Scientist: The target is a bacterial transporter, with this sequence: MSYLVATVKQIESCENLHIVAFDYRGQTLRMMSLDLADAIAIGTKVKLTIKPSHIALAKNFEGELSCSNQLQTTIVSITNGELLSAIKLDFLGTLLESIVTLSSSQRMDLRVGEEIVALIKASELSIDEVIND

The starting binder is a nanobody, numbered sequentially along its chain: QVQLVESGGALVQPGGSLRLSCAASGFTVSKNDMRWYRQAPGKEREWVAGMISDRGFTSYEDSVKGRFTISRDDARNTVYLQMNSLKPEDTAVYYCNVDIGRSYWGQGTQVTVSS

Modelled complex:
């Protein structure tokens, strides 16, 4: 699991559906939730989580992508297994992990030190806990 | 083409104030998340302040909260960093940043806080 601490800046609601915008170090993050807890309000500080298998990577891509979260990162390590490649990413001082197929990592020629865009759908970002001071 | 040009860096005494400017071209500042970073000699570049495109909400690194203010002038396509109550540890080269498919940085502007 990858995590980062962010602050709620906006909540848009229609019945149970909530679209929440967060700030993390000047980066907008968006989450879609069907069960937003009542304690979550503008200004709330939360620990966000993402599964490594839900982080896609894009390199040298031109066009538009539907993923609401398109995060500029730098690859800090690559660990290859038989079928999978674990890619550790530096995102604004926090480490994220993406797991892709080994063949995808090789096809993309991923290298440590390279800048790469991490893609996360709003539905794949979730709140793990509220952070109280 | 995306271009960022920082200015306003100077030598100031502790407790002084400066305003940095980041003139942007090739994109619209109000439609993008904008950030200030700084890099002191021998240290890694660190995030200082940000303004997200969603309603222009701001955030700050803990050591500068209450002393620094990020703002923007949409008509001039320019981002500012107002720095008050400057301390010697604020001495660094300050960079403006935007990420649009890749990271773009300006050349930086030197701020030196010394007696």

Colleague: Every structure and every effect on binding here comes from computational prediction, not measurement.

Scientist: Binder I52, in CDR2, rests against target K9, D23, G26 and Q27. What is the expected effect of I52F on binding?

Colleague: It is expected to diminish binding greatly, so the starting design remains the incumbent, the best so far. The variant has no reliable pose, but the ring is probably too bulky here.

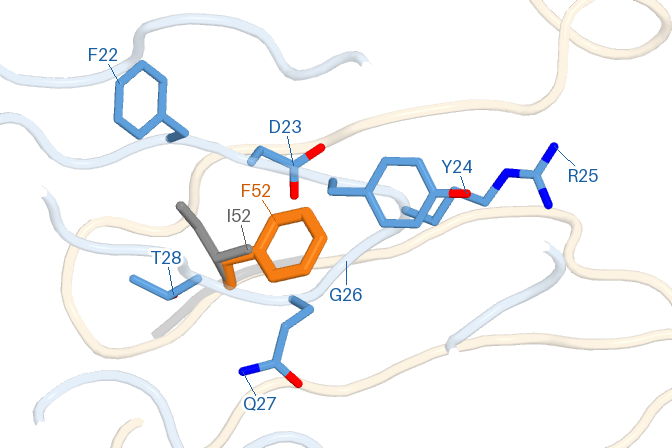
I52F is overlaid on the starting pose, with the old side chain gray, the new one orange and target residues, including D23, G26 and Q27, blue. The close-ups each come from a single predicted structure, whose polar contacts are dashed; some don't hold up in repeat predictions, and the text doesn't count them.

Scientist: Binder R35, in CDR1, hydrogen-bonds to the target's G26 backbone, and binder S59, in CDR2, to that backbone and target D23. With R35K, I52S and S59D, does the binder become less sticky?

Colleague: No, it is predicted to become stickier, and all three substitutions carry forward. K35 hydrogen-bonds to target Q27 and touches L92, while S52 hydrogen-bonds to target K9 and D23. D59 lies against target R25, though near the like charge of D23. The new polar contacts may outweigh that repulsion, but no single substitution can take the credit.

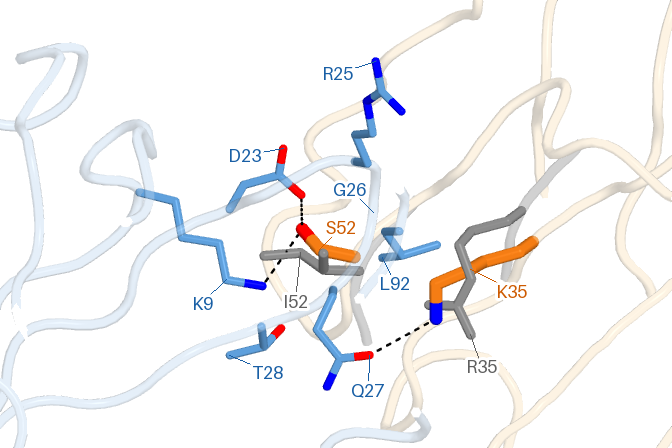
I52S and R35K are shown with target K9, D23, Q27 and L92.

Scientist: Binder G101, in CDR3, hydrogen-bonds through its backbone to target Q72. True or false: G101R strengthens binding.

Colleague: True, predicted binding improves, and R101 joins the incumbent. It forms a salt bridge with target E64 and a hydrogen bond to the G63 backbone. A long, positive side chain apparently suits this acidic target loop.

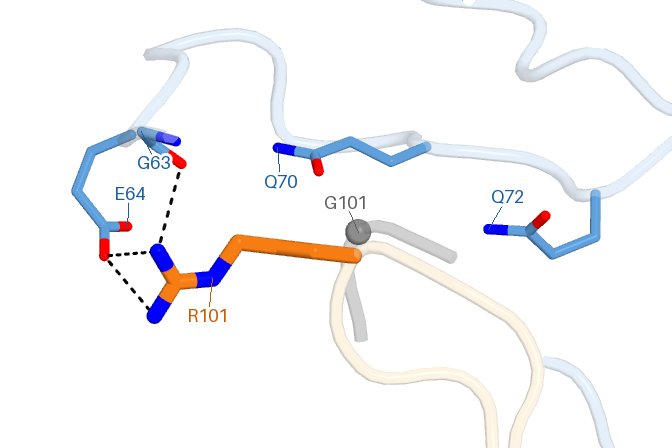
G101R is shown with target G63, E64 and Q72.

Scientist: Binder K35 meets target Q27 and L92, binder F57 in CDR2 covers target T7, K9 and D23, and binder S103 in CDR3 grazes target Q72. Would you expect K35I, F57E and S103D to loosen the hold?

Colleague: Yes, the modelled hold loosens sharply, and no dependable pose emerges. Losing the lysine's hydrogen bond or putting an acid beside target D23 could each hurt.

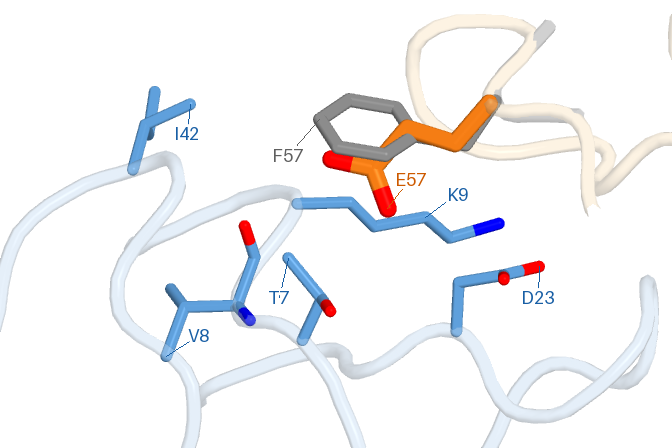
F57E is overlaid on the incumbent's pose near target T7, K9 and D23.

Scientist: Binder D33, in CDR1, hydrogen-bonds to the side chain and backbone of target T28, binder K35 to target Q27, and binder S53, in CDR2, to target K9 and T28. Tell me whether combining D33A, K35N and S53N affects binding.

Colleague: It seems to: predicted binding weakens greatly. The binder cannot be placed with confidence, perhaps because three hydrogen-bonding side chains change at once.

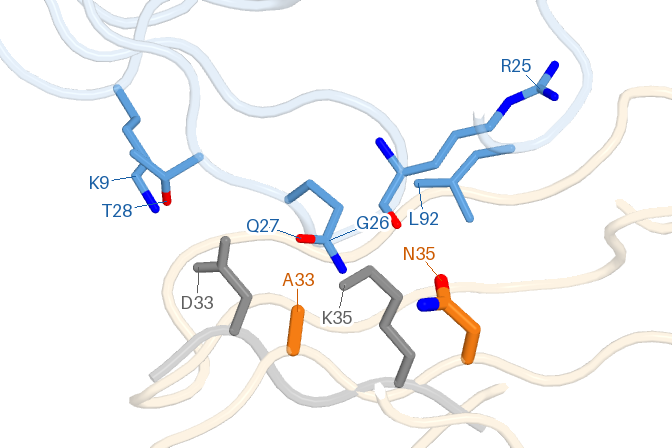
D33A and K35N are shown with target G26, Q27 and T28.

Scientist: Binder F57 lies across target T7, K9 and D23. What is the expected effect of F57W?

Colleague: It is expected to diminish binding, so F57 stays. Tryptophan keeps those contacts and adds target I42, while binder D59 and R101 gain hydrogen bonds to target R25 and Q72 respectively. However, binder S52 loses its bond to target D23, so the larger ring may disturb its neighbour.

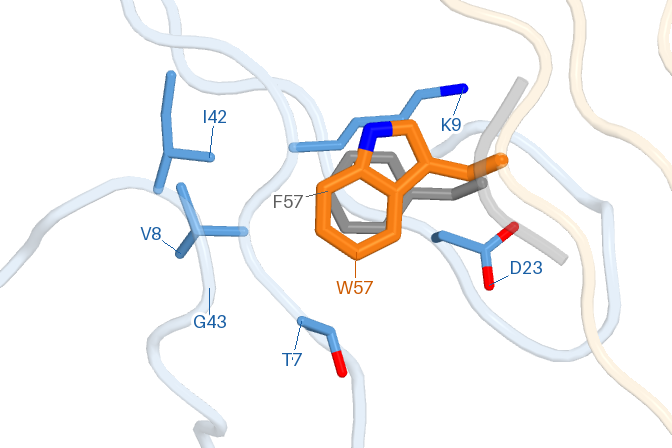
F57W is shown with target T7, K9, D23 and I42.

Scientist: Binder K35 bonds to target Q27 and leans on L92. With K35I alone, does the binder become less sticky?

Colleague: Yes, far less sticky in the prediction, with no trustworthy pose. This substitution could therefore account for the earlier loss alongside F57E and S103D. Branched, nonpolar isoleucine probably lacks both the reach and the donor that target Q27 calls for.

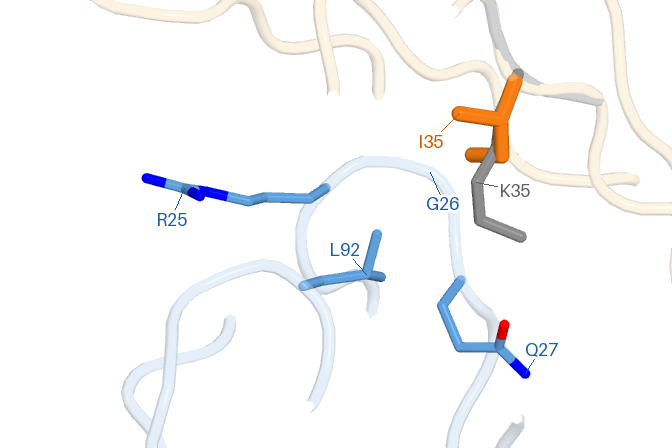
K35I is overlaid on the incumbent's pose near target Q27 and L92.

Scientist: Binder D33 sits against target G26, Q27 and T28, while binder D99 and, faintly, S103 touch target Q72 from CDR3. True or false: D33Q, D99Y and S103E together strengthen binding.

Colleague: False; computed binding gets much weaker, and the binder's placement is uncertain. Disrupting the bonds to target T28 is a plausible cause, though the three effects cannot be separated.

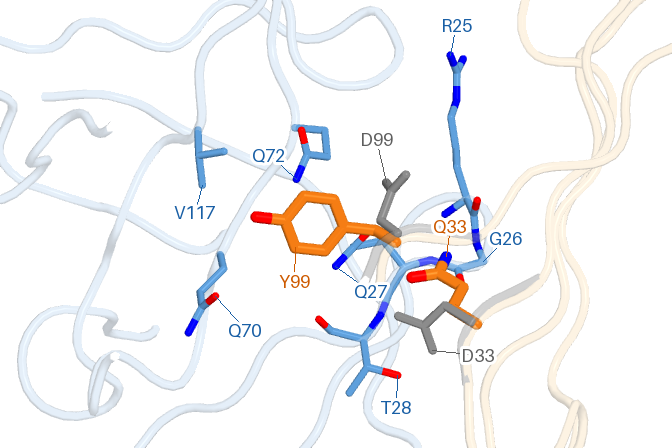
D33Q and D99Y are overlaid on the incumbent's pose near target Q27, T28 and Q72.

Scientist: F57Y adds a hydroxyl to the binder ring that covers target T7, K9 and D23. Would you expect it to loosen the hold?

Colleague: Yes, the predicted hold loosens, and the incumbent keeps phenylalanine. Tyrosine still touches target K9 and D23 but no longer T7. The ring may have to shift to accommodate its hydroxyl.

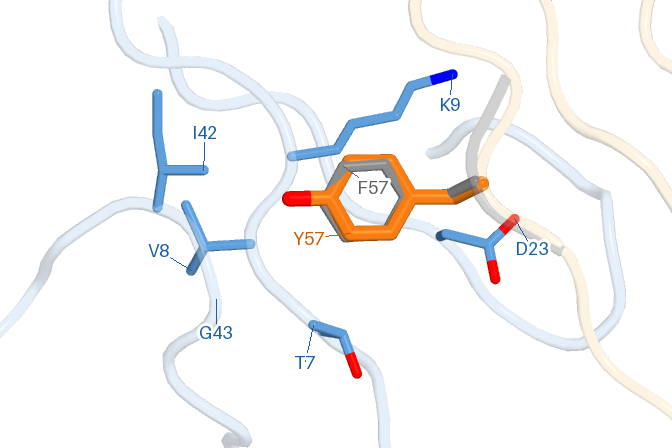
F57Y is shown with target T7, K9, D23 and I42.

Scientist: Binder K35 bonds to target Q27, binder G50 in CDR2 brushes target R25 and G26, and binder D59 rests on target R25. Tell me whether combining K35Q, G50Q and D59Q affects binding.

Colleague: It seems to: modelled binding is far weaker. There is no reliable pose to inspect, but glutamine may crowd the space that glycine leaves, or stand in poorly for lysine.

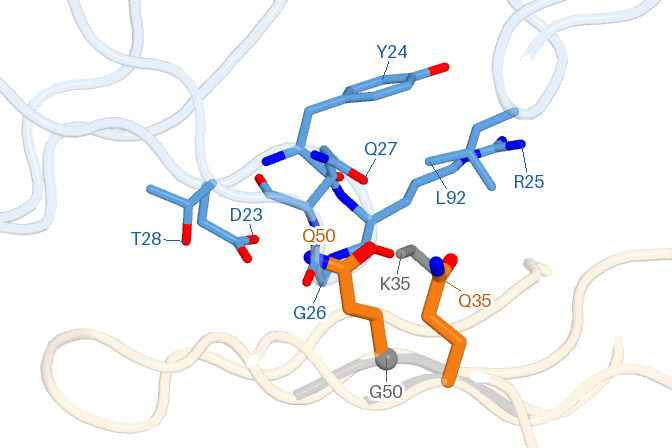
K35Q and G50Q are overlaid on the incumbent's pose near target R25, G26, Q27 and L92.

Scientist: Binder G50 only skims target R25 and G26. What is the expected effect of G50I on its own?

Colleague: It is expected to diminish binding severely, leaving no convincing arrangement of the complex. Glycine probably matters for the room it gives the target loop, so a position with little contact is not necessarily free to change.

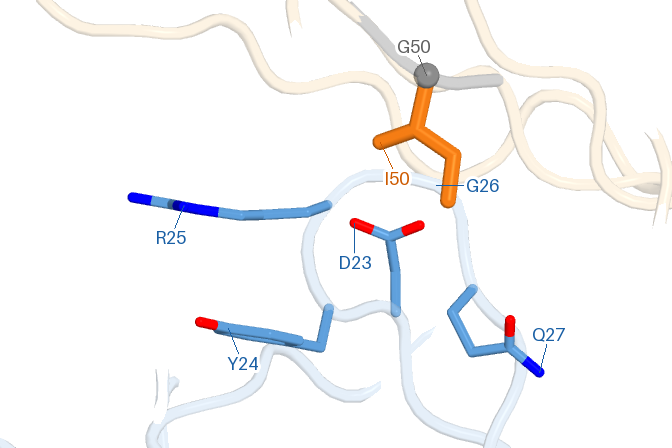
G50I is overlaid on the incumbent's pose near target R25 and G26.

Scientist: Binder S52 hydrogen-bonds to target K9 and D23 and sits against G26. With S52K, does the binder become less sticky?

Colleague: Yes, it is predicted to be much less sticky, and its position is unresolved. Lysine could in principle pair with target D23, but it is probably too long for this spot and may be repelled by target K9.

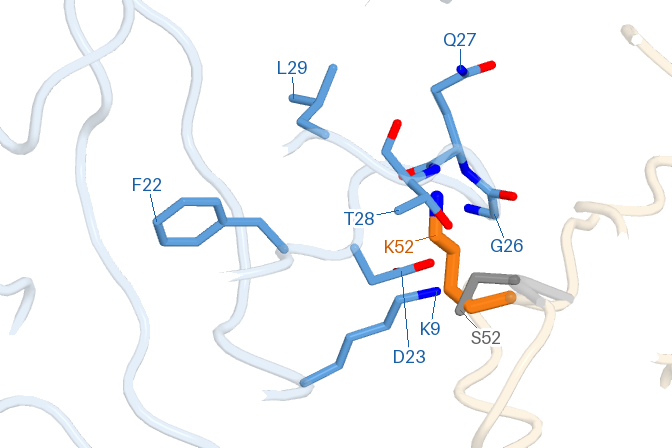
S52K is overlaid on the incumbent's pose near target K9, D23 and G26.

Scientist: Binder D33 bonds to target T28, binder S52 to target K9 and D23, and binder R101 to target G63 and E64. True or false: D33P, S52T and R101M together strengthen binding.

Colleague: False; predicted binding falls steeply, with no credible pose. Proline cannot reproduce aspartate's hydrogen bonds, threonine adds bulk, and methionine cannot form a salt bridge. Any of these might contribute.

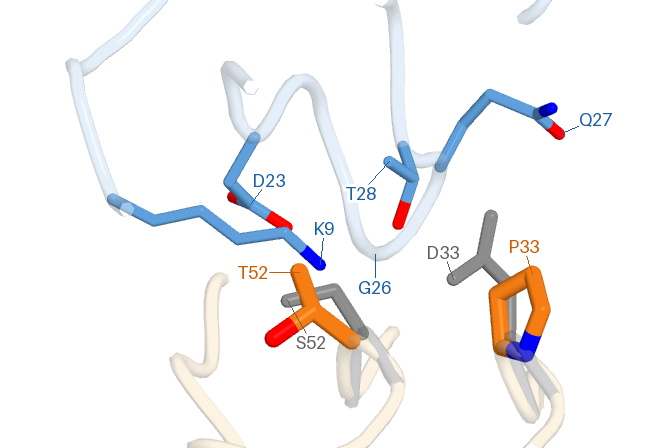
S52T and D33P are overlaid on the incumbent's pose near target K9, D23 and T28.

Scientist: Binder D33 lies along target G26 and Q27 as it bonds to T28. Would you expect D33S alone to loosen the hold?

Colleague: Yes, the computed hold loosens drastically, and the new contacts cannot be read with confidence. Serine is polar too, so the position seems to need aspartate's reach or its carboxylate.

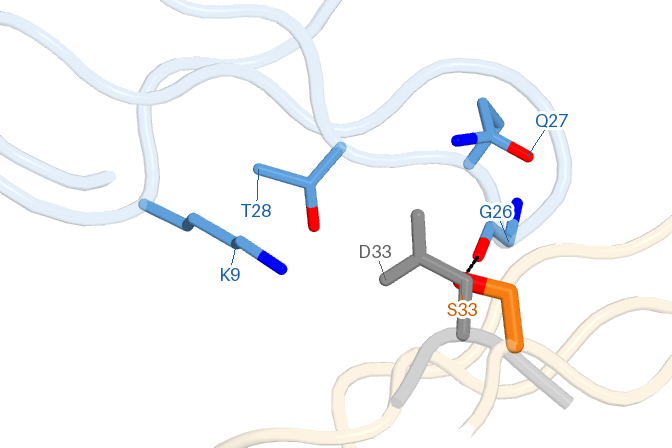
D33S is shown with target G26, Q27 and T28.

Scientist: In the binder's CDR2, S52 bonds to target K9 and D23, S53 bonds to target K9 and T28, and R55 just reaches target K9 and I42. Tell me whether combining S52A, S53T and R55K affects binding.

Colleague: It seems to: predicted binding weakens greatly. A52 only grazes target K9, D23, G26 and T28, T53 scarcely meets target K9, and K55 makes no lasting contact. The changes look conservative, but the hydrogen bonds of both serines vanish, which likely explains the loss.

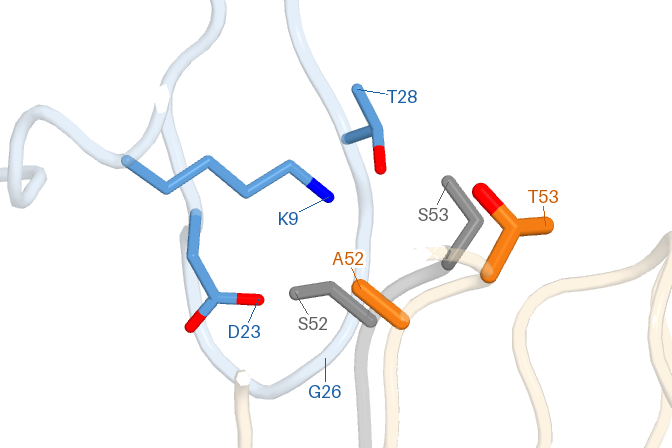
S52A and S53T are shown with target K9, D23, G26 and T28.

Scientist: Binder T58, also in CDR2, has no consistent contact with the target. What is the expected effect of T58P?

Colleague: It is expected to enhance binding, and P58 joins the incumbent. Proline makes no steady contact either, but its neighbours gain some. Binder F57 adds a backbone hydrogen bond to target D23 and touches G43, while binder D59 bonds to the target's R25 backbone. Proline restricts the backbone and may hold this stretch in a shape that fits.

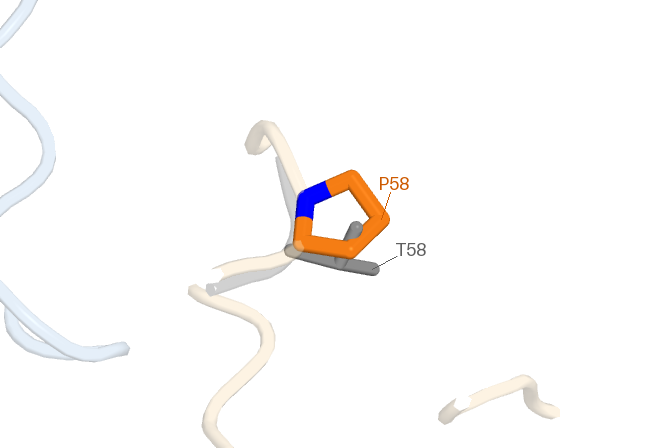
T58P is shown, with no target residue close enough to be drawn.

Scientist: Binder K35 meets target Q27 and L92, binder S52 bonds to target K9 and D23, and binder D59 bonds to the target's R25 backbone. With K35R, S52D and D59S, does the binder become less sticky?

Colleague: Yes, far less sticky in the prediction. R35 keeps the bond to target Q27 but leaves L92, D52 forms a salt bridge with target K9, and S59 bonds to target D23. The backbone of binder S103 also gains a bond to target E115. However, binder D33 loses its packing against target Q27 and T28 and its bond to the T28 side chain. The new pairings may come at the price of displacing D33.

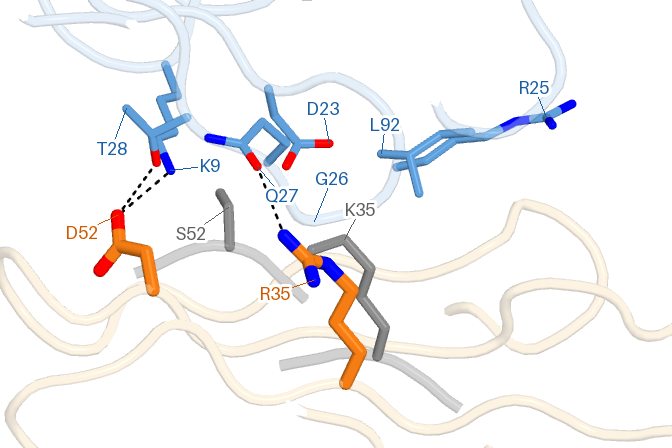
K35R and S52D are shown with target K9, D23, Q27 and T28.

Scientist: Binder D99 rests against target Q72. True or false: D99F strengthens binding.

Colleague: False; predicted binding is essentially unchanged, so the incumbent keeps D99. The ring spreads over target Q70, Q72 and V117, and the contacts do not explain why that brings no gain.

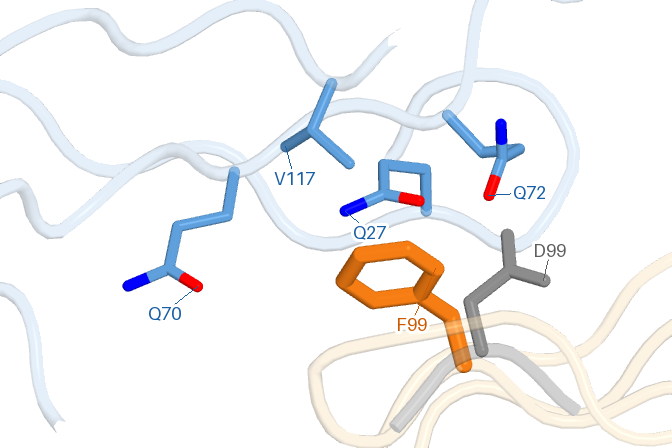
D99F is shown with target Q70, Q72 and V117.

Scientist: Which design is best overall?

Colleague: The incumbent, carrying R35K, I52S, T58P, S59D and G101R. It is predicted to bind far better than the starting design, with a confidently modelled interface. Its sequence is: QVQLVESGGALVQPGGSLRLSCAASGFTVSKNDMKWYRQAPGKEREWVAGMSSDRGFPDYEDSVKGRFTISRDDARNTVYLQMNSLKPEDTAVYYCNVDIRRSYWGQGTQVTVSS

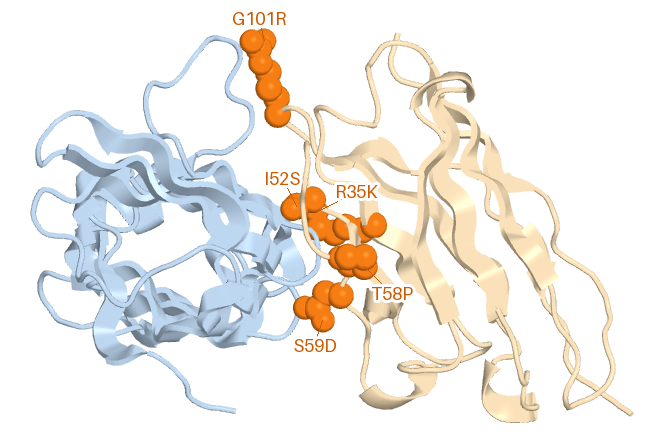
The final complex is shown with the target pale blue, the binder pale orange and the side chains that differ from the start as orange spheres.

Scientist: What does this target want from a binder?

Colleague: The predictions favor a close polar fit around target K9 and the stretch from D23 to T28. On the binder, that means aspartate at 33 for target T28, lysine at 35 for target Q27 and L92, and small hydrogen-bonding serines at 52 and 53 for target K9, D23 and T28. Binder D59 and framework W47 hold the target's R25 backbone. At binder position 57, phenylalanine is preferred to tyrosine or tryptophan, with proline beside it at 58, and arginine at 101 supplies a positive partner for target E64.

They disfavor bulk at binder positions 50 and 52, a nonpolar replacement for K35, and giving up the hydrogen bonds of D33 or the two serines. Extra contact alone, as with larger side chains at 57 or 99, brings no predicted benefit.